The binder, a nanobody, covered a surface of the Vibrio cholerae UPF0157 protein VC_A0354 where loops and strands met helices, mixing leucines and phenylalanines with charged side chains. All structures and binding outcomes described here came from calculation, not experiment.

Target sequence: MSRGGFGGLCLGLVVMRCQPLRRALCLLGDNMQFYKADEYQASCENLYRKYELEIAALLPDASIEHIGTSSIPNAVSKGDLDILVGVNGKELENAVKLLSTLGFNEKSDTLRTPELCMLENSSGEDVAFQVVANGSEFEFFVGFRDKLRKNPELVQRYNELKISCTGWSHEEYRRKKSAFIERVLGQA

Starting nanobody: EVQLVESGGGLVQPGRSLTLSCAASGFSIDYSIVGWYRQAPGKQRELVAAISIIKIYYADSVKGRFTISRDNAKNSIYLQMNSLRPEDTALYYCAALDRFTLPSYWGQGTQVTVSS

This is the structural model for those sequences.
């Protein structure tokens, strides 16, 4: 099964997102829709703080980071929230089990390794946990965020790329997004 | 548009070897995490081996017998399976994760049957 149910899938219902007033727009198509920062970031930040506390209660030694577009000031976004949960690699399986008590379960159809497990919310909120091993290559999530936080011109370029994809498929957007991230991280 | 196509499965006797191949199209595996998973009847799908840019992972049950590799120029992933055992019988899936955007892609699977 492909990665269906992605972000904007509404199944005839309003999908809970960081942008409550815009949820119904996702029902009207599979095409990319983007919100300006002031339309969604306050809600995403509140939701991040809620989950940060809940994760810290279960995993007091975990590194917890707001990552992805919603963590970057002035970035346009679909309104989804990504949270990085960094743990000792030997503790990753236990961390995944504990986080399931918050209603976050391993995404079916996602590749899992000993250093990466992606969890999605079962309640309809567009929130994902990226459970990663400390010191692993997946710390790039924080590196990308930090580069954009320090460079408003890169954020403007990222926004222009996203807006140029308005009305395009999610797959086309993902390809352009991946190329942009690669370039920012300096290997392209 | 995105495809992963496995090949190389078949029926083999215990102790023999097989090489599985997976050709990717519609995306580049250069920055992907790629891997092989298997599912025996009535069991959950399990990791067999995965390879990232910097690290290789093997399930304990195959360590020392199986070798994963990738050829980025051919956009292909391989699994060399040596010293095959009946418990290696399963449907083997190629999988890729786009490291940066995190969508996962799965092939249709290729059957490996180890039987005398």
């Amino acid at each position: 099964m492909s990665r269906g149910g992605f972000g904007g899938l509404c199944l005839g219902l309003v999908v809970m997102r960081c942008q409550p007033l815009r949820r119904a727009l996702c029902l009207l198509g599979d095409n990319m829709q983007f919100y300006k920062a002031d339309e969604y970031q306050a809600s995403c930040e509140n939701l991040y703080r809620k989950y940060e506390l809940e994760i810290a209660a279960l995993l007091p030694d975990a590194s917890i980071e707001h990552i992805g577009t919603s963590s970057i000031p002035n970035a346009v976004s679909k309104g989804d929230l990504d949270i990085l949960v960094g743990v000792n690699g030997k503790e990753l399986e236990n961390a995944v089990k504990l986080l399931s008590t918050l209603g976050f379960n391993e995404k079916s159809d996602t590749l899992r390794t000993p250093e990466l497990c992606m969890l999605e919310n079962s309640s309809g909120e567009d929130v994902a946990f990226q459970v990663v091993a400390n010191g692993s290559e997946f710390e790039f999530f924080v590196g990308f965020r930090d580069k954009l936080r320090k460079n408003p011109e890169l954020v403007q370029r990222y926004n222009e790329l996203k807006i140029s994809c308005t009305g395009w498929s999610h797959e086309e957007y993902r390809r352009k997004k991946s190329a942009f991230i690669e370039r920012v991280l300096g290997q392209a | 548009e995105v495809q992963l196509v496995e090949s190389g499965g078949g029926l083999v006797q215990p102790g023999r070897s097989l090489t599985l191949s997976c050709a990717a199209s519609g995306f580049s595996i250069d920055y992907s995490i790629v891997g092989w998973y298997r599912q025996a009847p009535g069991k959950q799908r399990e990791l067999v081996a995965a390879i990232s840019i910097i690290k290789i992972y093997y399930a304990d049950s195959v360590k020392g017998r199986f070798t994963i590799s990738r050829d980025n120029a051919k956009n292909s992933i391989y699994l060399q399976m040596n010293s095959l055992r009946p418990e290696d019988t399963a449907l083997y899936y190629c999988a890729a994760l786009d490291r940066f955007t995190l969508p996962s892609y799965w092939g249709q699977g290729t059957q490996v049957t180890v039987s005398s």

Numbering is sequential along each chain, not by an antibody scheme. At the outset, the binder's CDR2 faced target Glu115 and Glu137, while CDR3 reached from the target's Leu111 loop to the helix bearing Arg174 and Glu182. Each step was built on, and compared with, the best design so far.

Step 1, S52G+I53Q+T101V, was predicted to be deleterious and was dropped. In CDR2, Ser52 had hydrogen-bonded to target Glu137, which Ile53 only grazed. In CDR3, Thr101 had rested against target Arg174, Lys177 and Ser178. The variant could not be placed reliably, so its contacts offered no explanation.

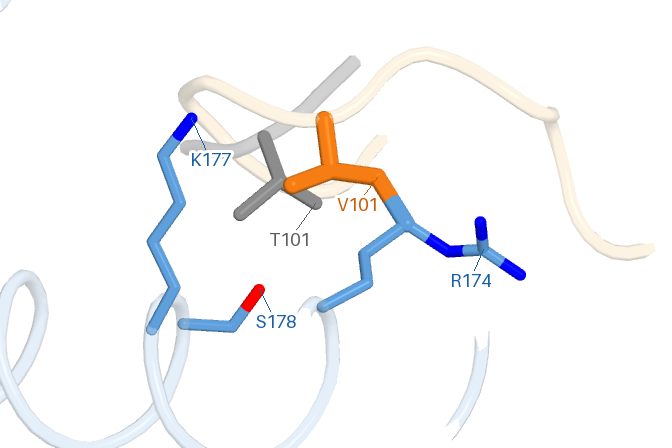
T101V beside target Arg174, Lys177 and Ser178, with the old side chain gray, the new one orange and target residues blue. Each close-up shows one of several predicted models, with close polar atoms joined by dashes; the description keeps to bonds found in a majority of the models.

Step 2, A96W+T101S in CDR3, was strongly disfavored by the calculation and was discarded. Binder Ala96 had made only marginal contact with target Leu111, and the variant had no trustworthy pose. Tryptophan may have been too bulky there, but its effect could not be separated from removing a methyl group at binder position 101.

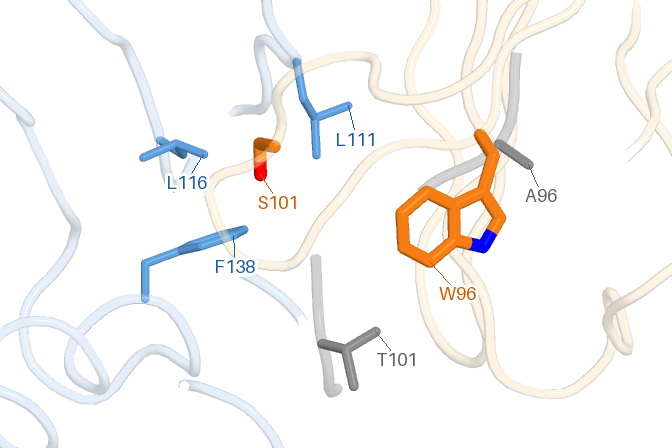
A96W+T101S with target Leu111, Leu116 and Phe138, the old binder laid onto the new pose.

In step 3, Y31N+P103H, computed binding went up, and both substitutions were kept. Asn31 in CDR1 preserved the tyrosine's hydrogen bond to target Glu182 without its packing, suggesting that a small polar group sufficed. His103 in CDR3 lay against target Arg174, as proline had. These contacts did not explain the gain, and neither substitution was tested alone.

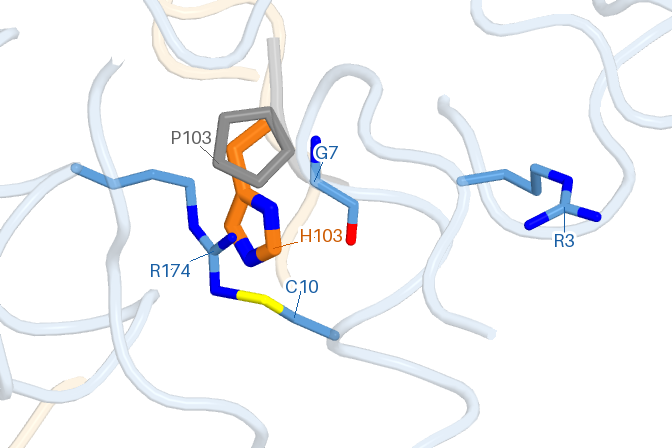
P103H with target Arg174, Arg3, Gly7 and Cys10.

Step 4, N31T+Y57H, was predicted to be neutral and was not retained. Binder Thr31 lost the hydrogen bond to target Glu182. In CDR2, His57 still lay along target Thr113, Pro114 and Glu115 but lacked the tyrosine's hydrogen bond to Glu115. New contacts elsewhere, including a backbone hydrogen bond from binder Ile54 to target Glu137, may have compensated.

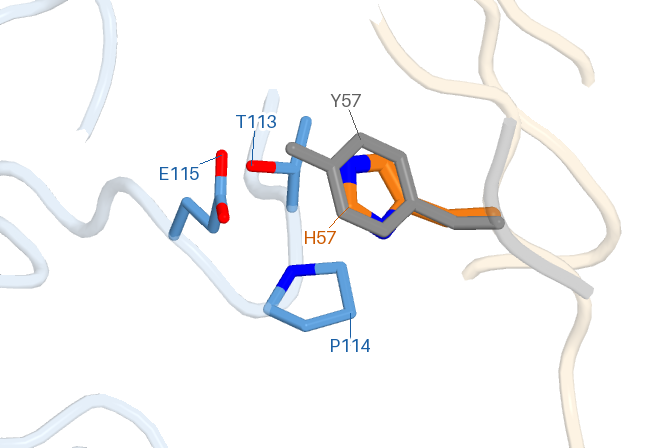
Y57H beside target Thr113, Pro114 and Glu115.

For step 5, I33V in CDR1, the predicted effect was positive, and valine was carried forward. Like isoleucine, it sat against target Leu111 and Phe138, and binder Val2 gained contact with target Glu171. The shorter branched side chain perhaps fitted this hydrophobic patch more comfortably.

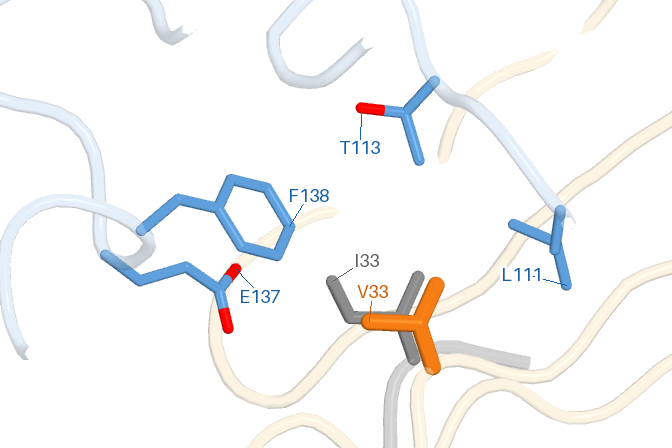
I33V among target Leu111, Thr113, Glu137 and Phe138.

Step 6, Y57H+A95V+S104T, was favored by the calculation and became the best design so far. In CDR3, Val95 kept alanine's contact with target Leu111. Thr104 retained serine's contact with target Thr110 and hydrogen bond to the Leu111 backbone, while adding packing against that leucine. Binder His57 gave up target Thr113 and the Glu115 hydrogen bond. Elsewhere, framework Arg45 formed a salt bridge with target Asp109, and binder Ile53 engaged target Glu137. Extra nonpolar surface around Leu111 plausibly helped, although no substitution was isolated.

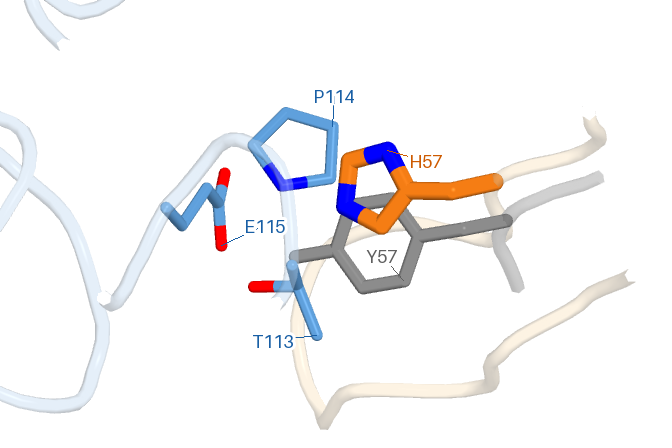
Y57H with target Thr113, Pro114 and Glu115.

Step 7, S52N+I54T in CDR2, left computed binding about level and was set aside. Binder Asn52 hydrogen-bonded to target Glu115 instead of Glu137, though it still touched the latter. Thr54 largely lost isoleucine's packing against target Ser136 and Glu137, along with the backbone hydrogen bond. Gains elsewhere, such as binder Arg99 against target Phe140, may have offset this.

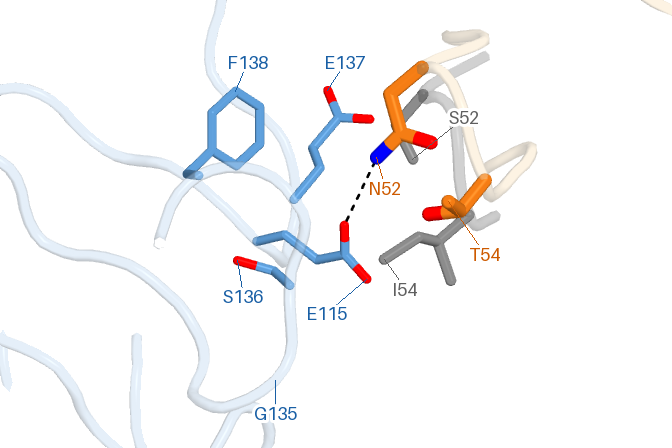
S52N+I54T near target Glu115 and the stretch from Gly135 to Phe138.

Step 8, K55N+D98Q, had no appreciable predicted effect and was not adopted. In CDR2, Asn55 replaced lysine's salt bridge to target Glu115 with a hydrogen bond. In CDR3, Gln98 lost aspartate's hydrogen bond to target Ser178. Binder Leu97 and Arg99 picked up packing against target Phe138 and Phe140, respectively, possibly balancing the polar losses.

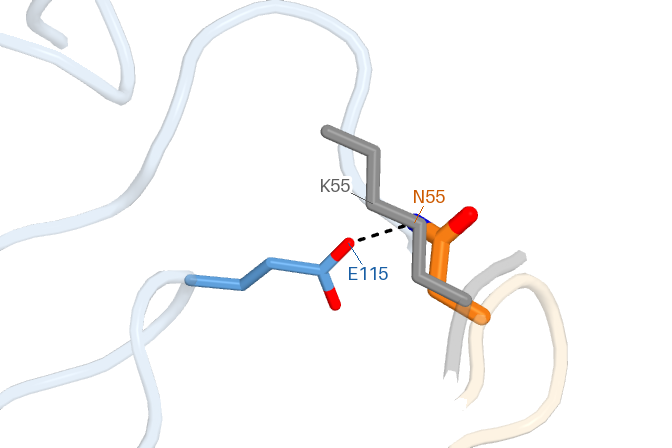
K55N opposite target Glu115.

With step 9, S52G+K55R in CDR2, computed binding went up slightly, and the pair was kept. Binder Gly52 gave up serine's hydrogen bond to target Glu137, while Arg55 maintained the packing and salt bridge with target Glu115. Binder Arg99 gained a hydrogen bond to the Glu137 backbone. Arginine's broad charged group may have suited the carboxylate, but either substitution could have been responsible.

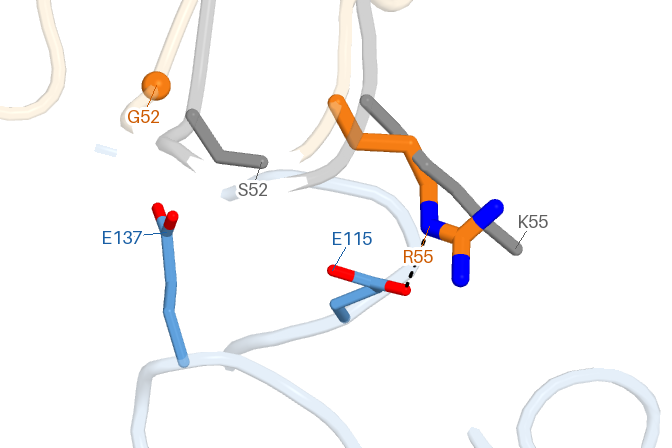
S52G+K55R with target Glu115 and Glu137.

Step 10, I53L in CDR2, came out neutral in the calculation, so isoleucine stayed. Leucine kept the backbone hydrogen bond to target Glu137, an interaction that needs no particular side chain, but lost the packing there. Contacts elsewhere were both gained and lost.

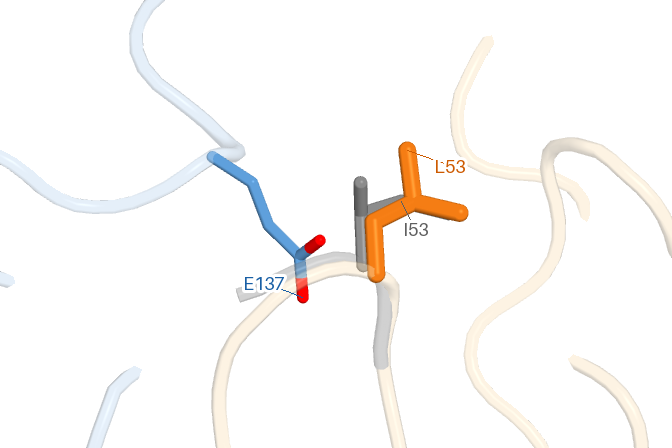
I53L next to target Glu137.

Step 11, I54L in CDR2, was predicted to be slightly beneficial and was retained. Leucine preserved the packing and backbone hydrogen bond with target Glu137 and also reached Ser136. Branching farther from the backbone may have let it follow this surface a little more closely.

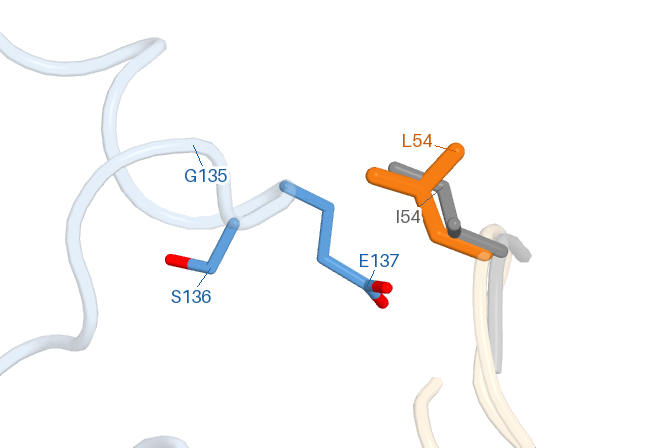
I54L alongside target Gly135, Ser136 and Glu137.

Step 12, I53L+T101V, had a slightly positive predicted effect, and both were carried forward. Binder Leu53 kept isoleucine's contacts with target Glu137, although Leu54 lost its backbone hydrogen bond. Val101 met target Arg174, Lys177 and Ser178, as threonine had. A methyl in place of a hydroxyl may have suited the aliphatic stems of arginine and lysine. The earlier neutrality of I53L pointed toward T101V, though the neighboring residue had since changed.

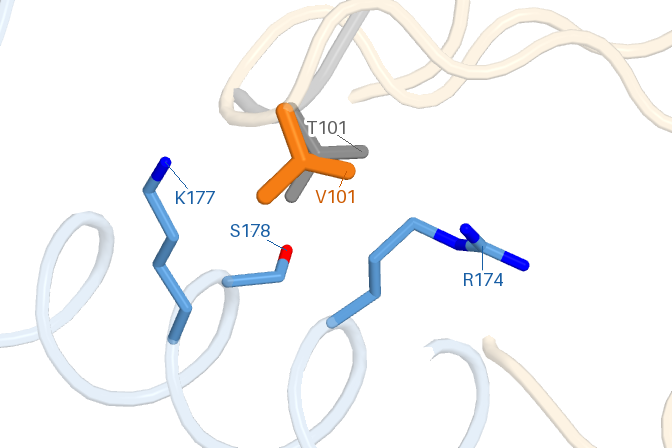
T101V against target Arg174, Lys177 and Ser178.

After step 13, H57N in CDR2, computed binding was essentially unchanged, and histidine remained. Asparagine still touched target Pro114 and traded packing against Glu115 for a hydrogen bond. Binder Arg55 lost its salt bridge to that glutamate, so the changes may have canceled.

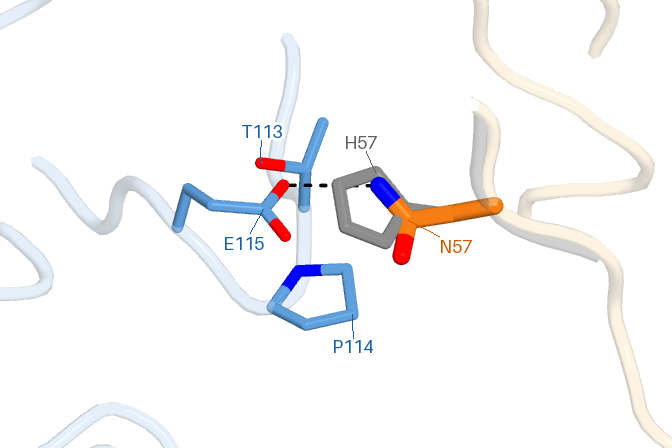
H57N beside target Thr113, Pro114 and Glu115.

In step 14, F100M+T104Y in CDR3, computed binding went down sharply, and the pair was rejected. Binder Met100 still met target Ser178, Ile181 and Leu185 but lost phenylalanine's contacts with Phe140 and Glu182. Tyr104 kept threonine's contacts and added target Met118. Meanwhile, binder Leu97 came away from target Leu111, and binder Val101 from target Arg174. Losing the ring at position 100, crowding at 104, or both could have caused the drop.

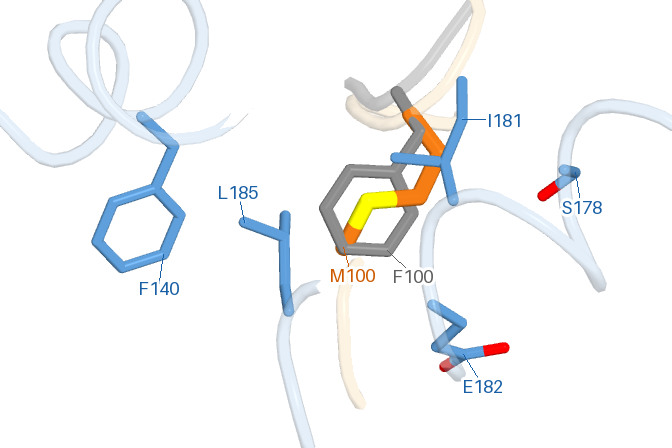
F100M among target Phe140, Ser178, Ile181, Glu182 and Leu185.

The best design overall came from step 12 and carried Y31N+I33V+S52G+I53L+I54L+K55R+Y57H+A95V+T101V+P103H+S104T. Its predicted binding was far better than that of the start, and its interface was modelled with confidence.

Final nanobody: EVQLVESGGGLVQPGRSLTLSCAASGFSIDNSVVGWYRQAPGKQRELVAAIGLLRIHYADSVKGRFTISRDNAKNSIYLQMNSLRPEDTALYYCVALDRFVLHTYWGQGTQVTVSS

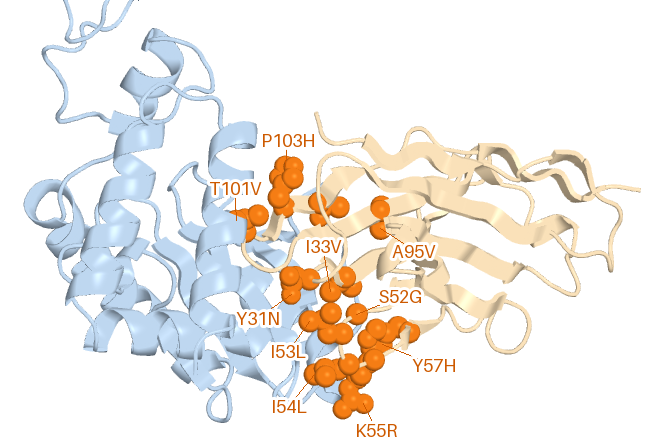
The final complex, with the target pale blue, the binder pale orange and side chains differing from the start as orange spheres.

For this target, the predictions favored compact nonpolar side chains around its Leu111 and Phe138, supplied by binder Val33, Val95 and Leu97, with Thr104 alongside. Framework Tyr37, Arg45 and Trp106 held the target loop from Asp109 to Arg112. Along the target helix, the favored combination was aromatic Phe100, small hydrophobic Val101 and His103, with Asn31 hydrogen-bonding to target Glu182. In CDR2, the calculation leaned slightly toward designs with leucines beside target Glu137 and arginine opposite Glu115, while individual hydrogen bonds from binder positions 52 and 57 appeared dispensable. The changes to avoid were large aromatics at binder positions 96 or 104, serine at 101 and methionine at 100, with the caveat that each was disfavored only as part of a pair.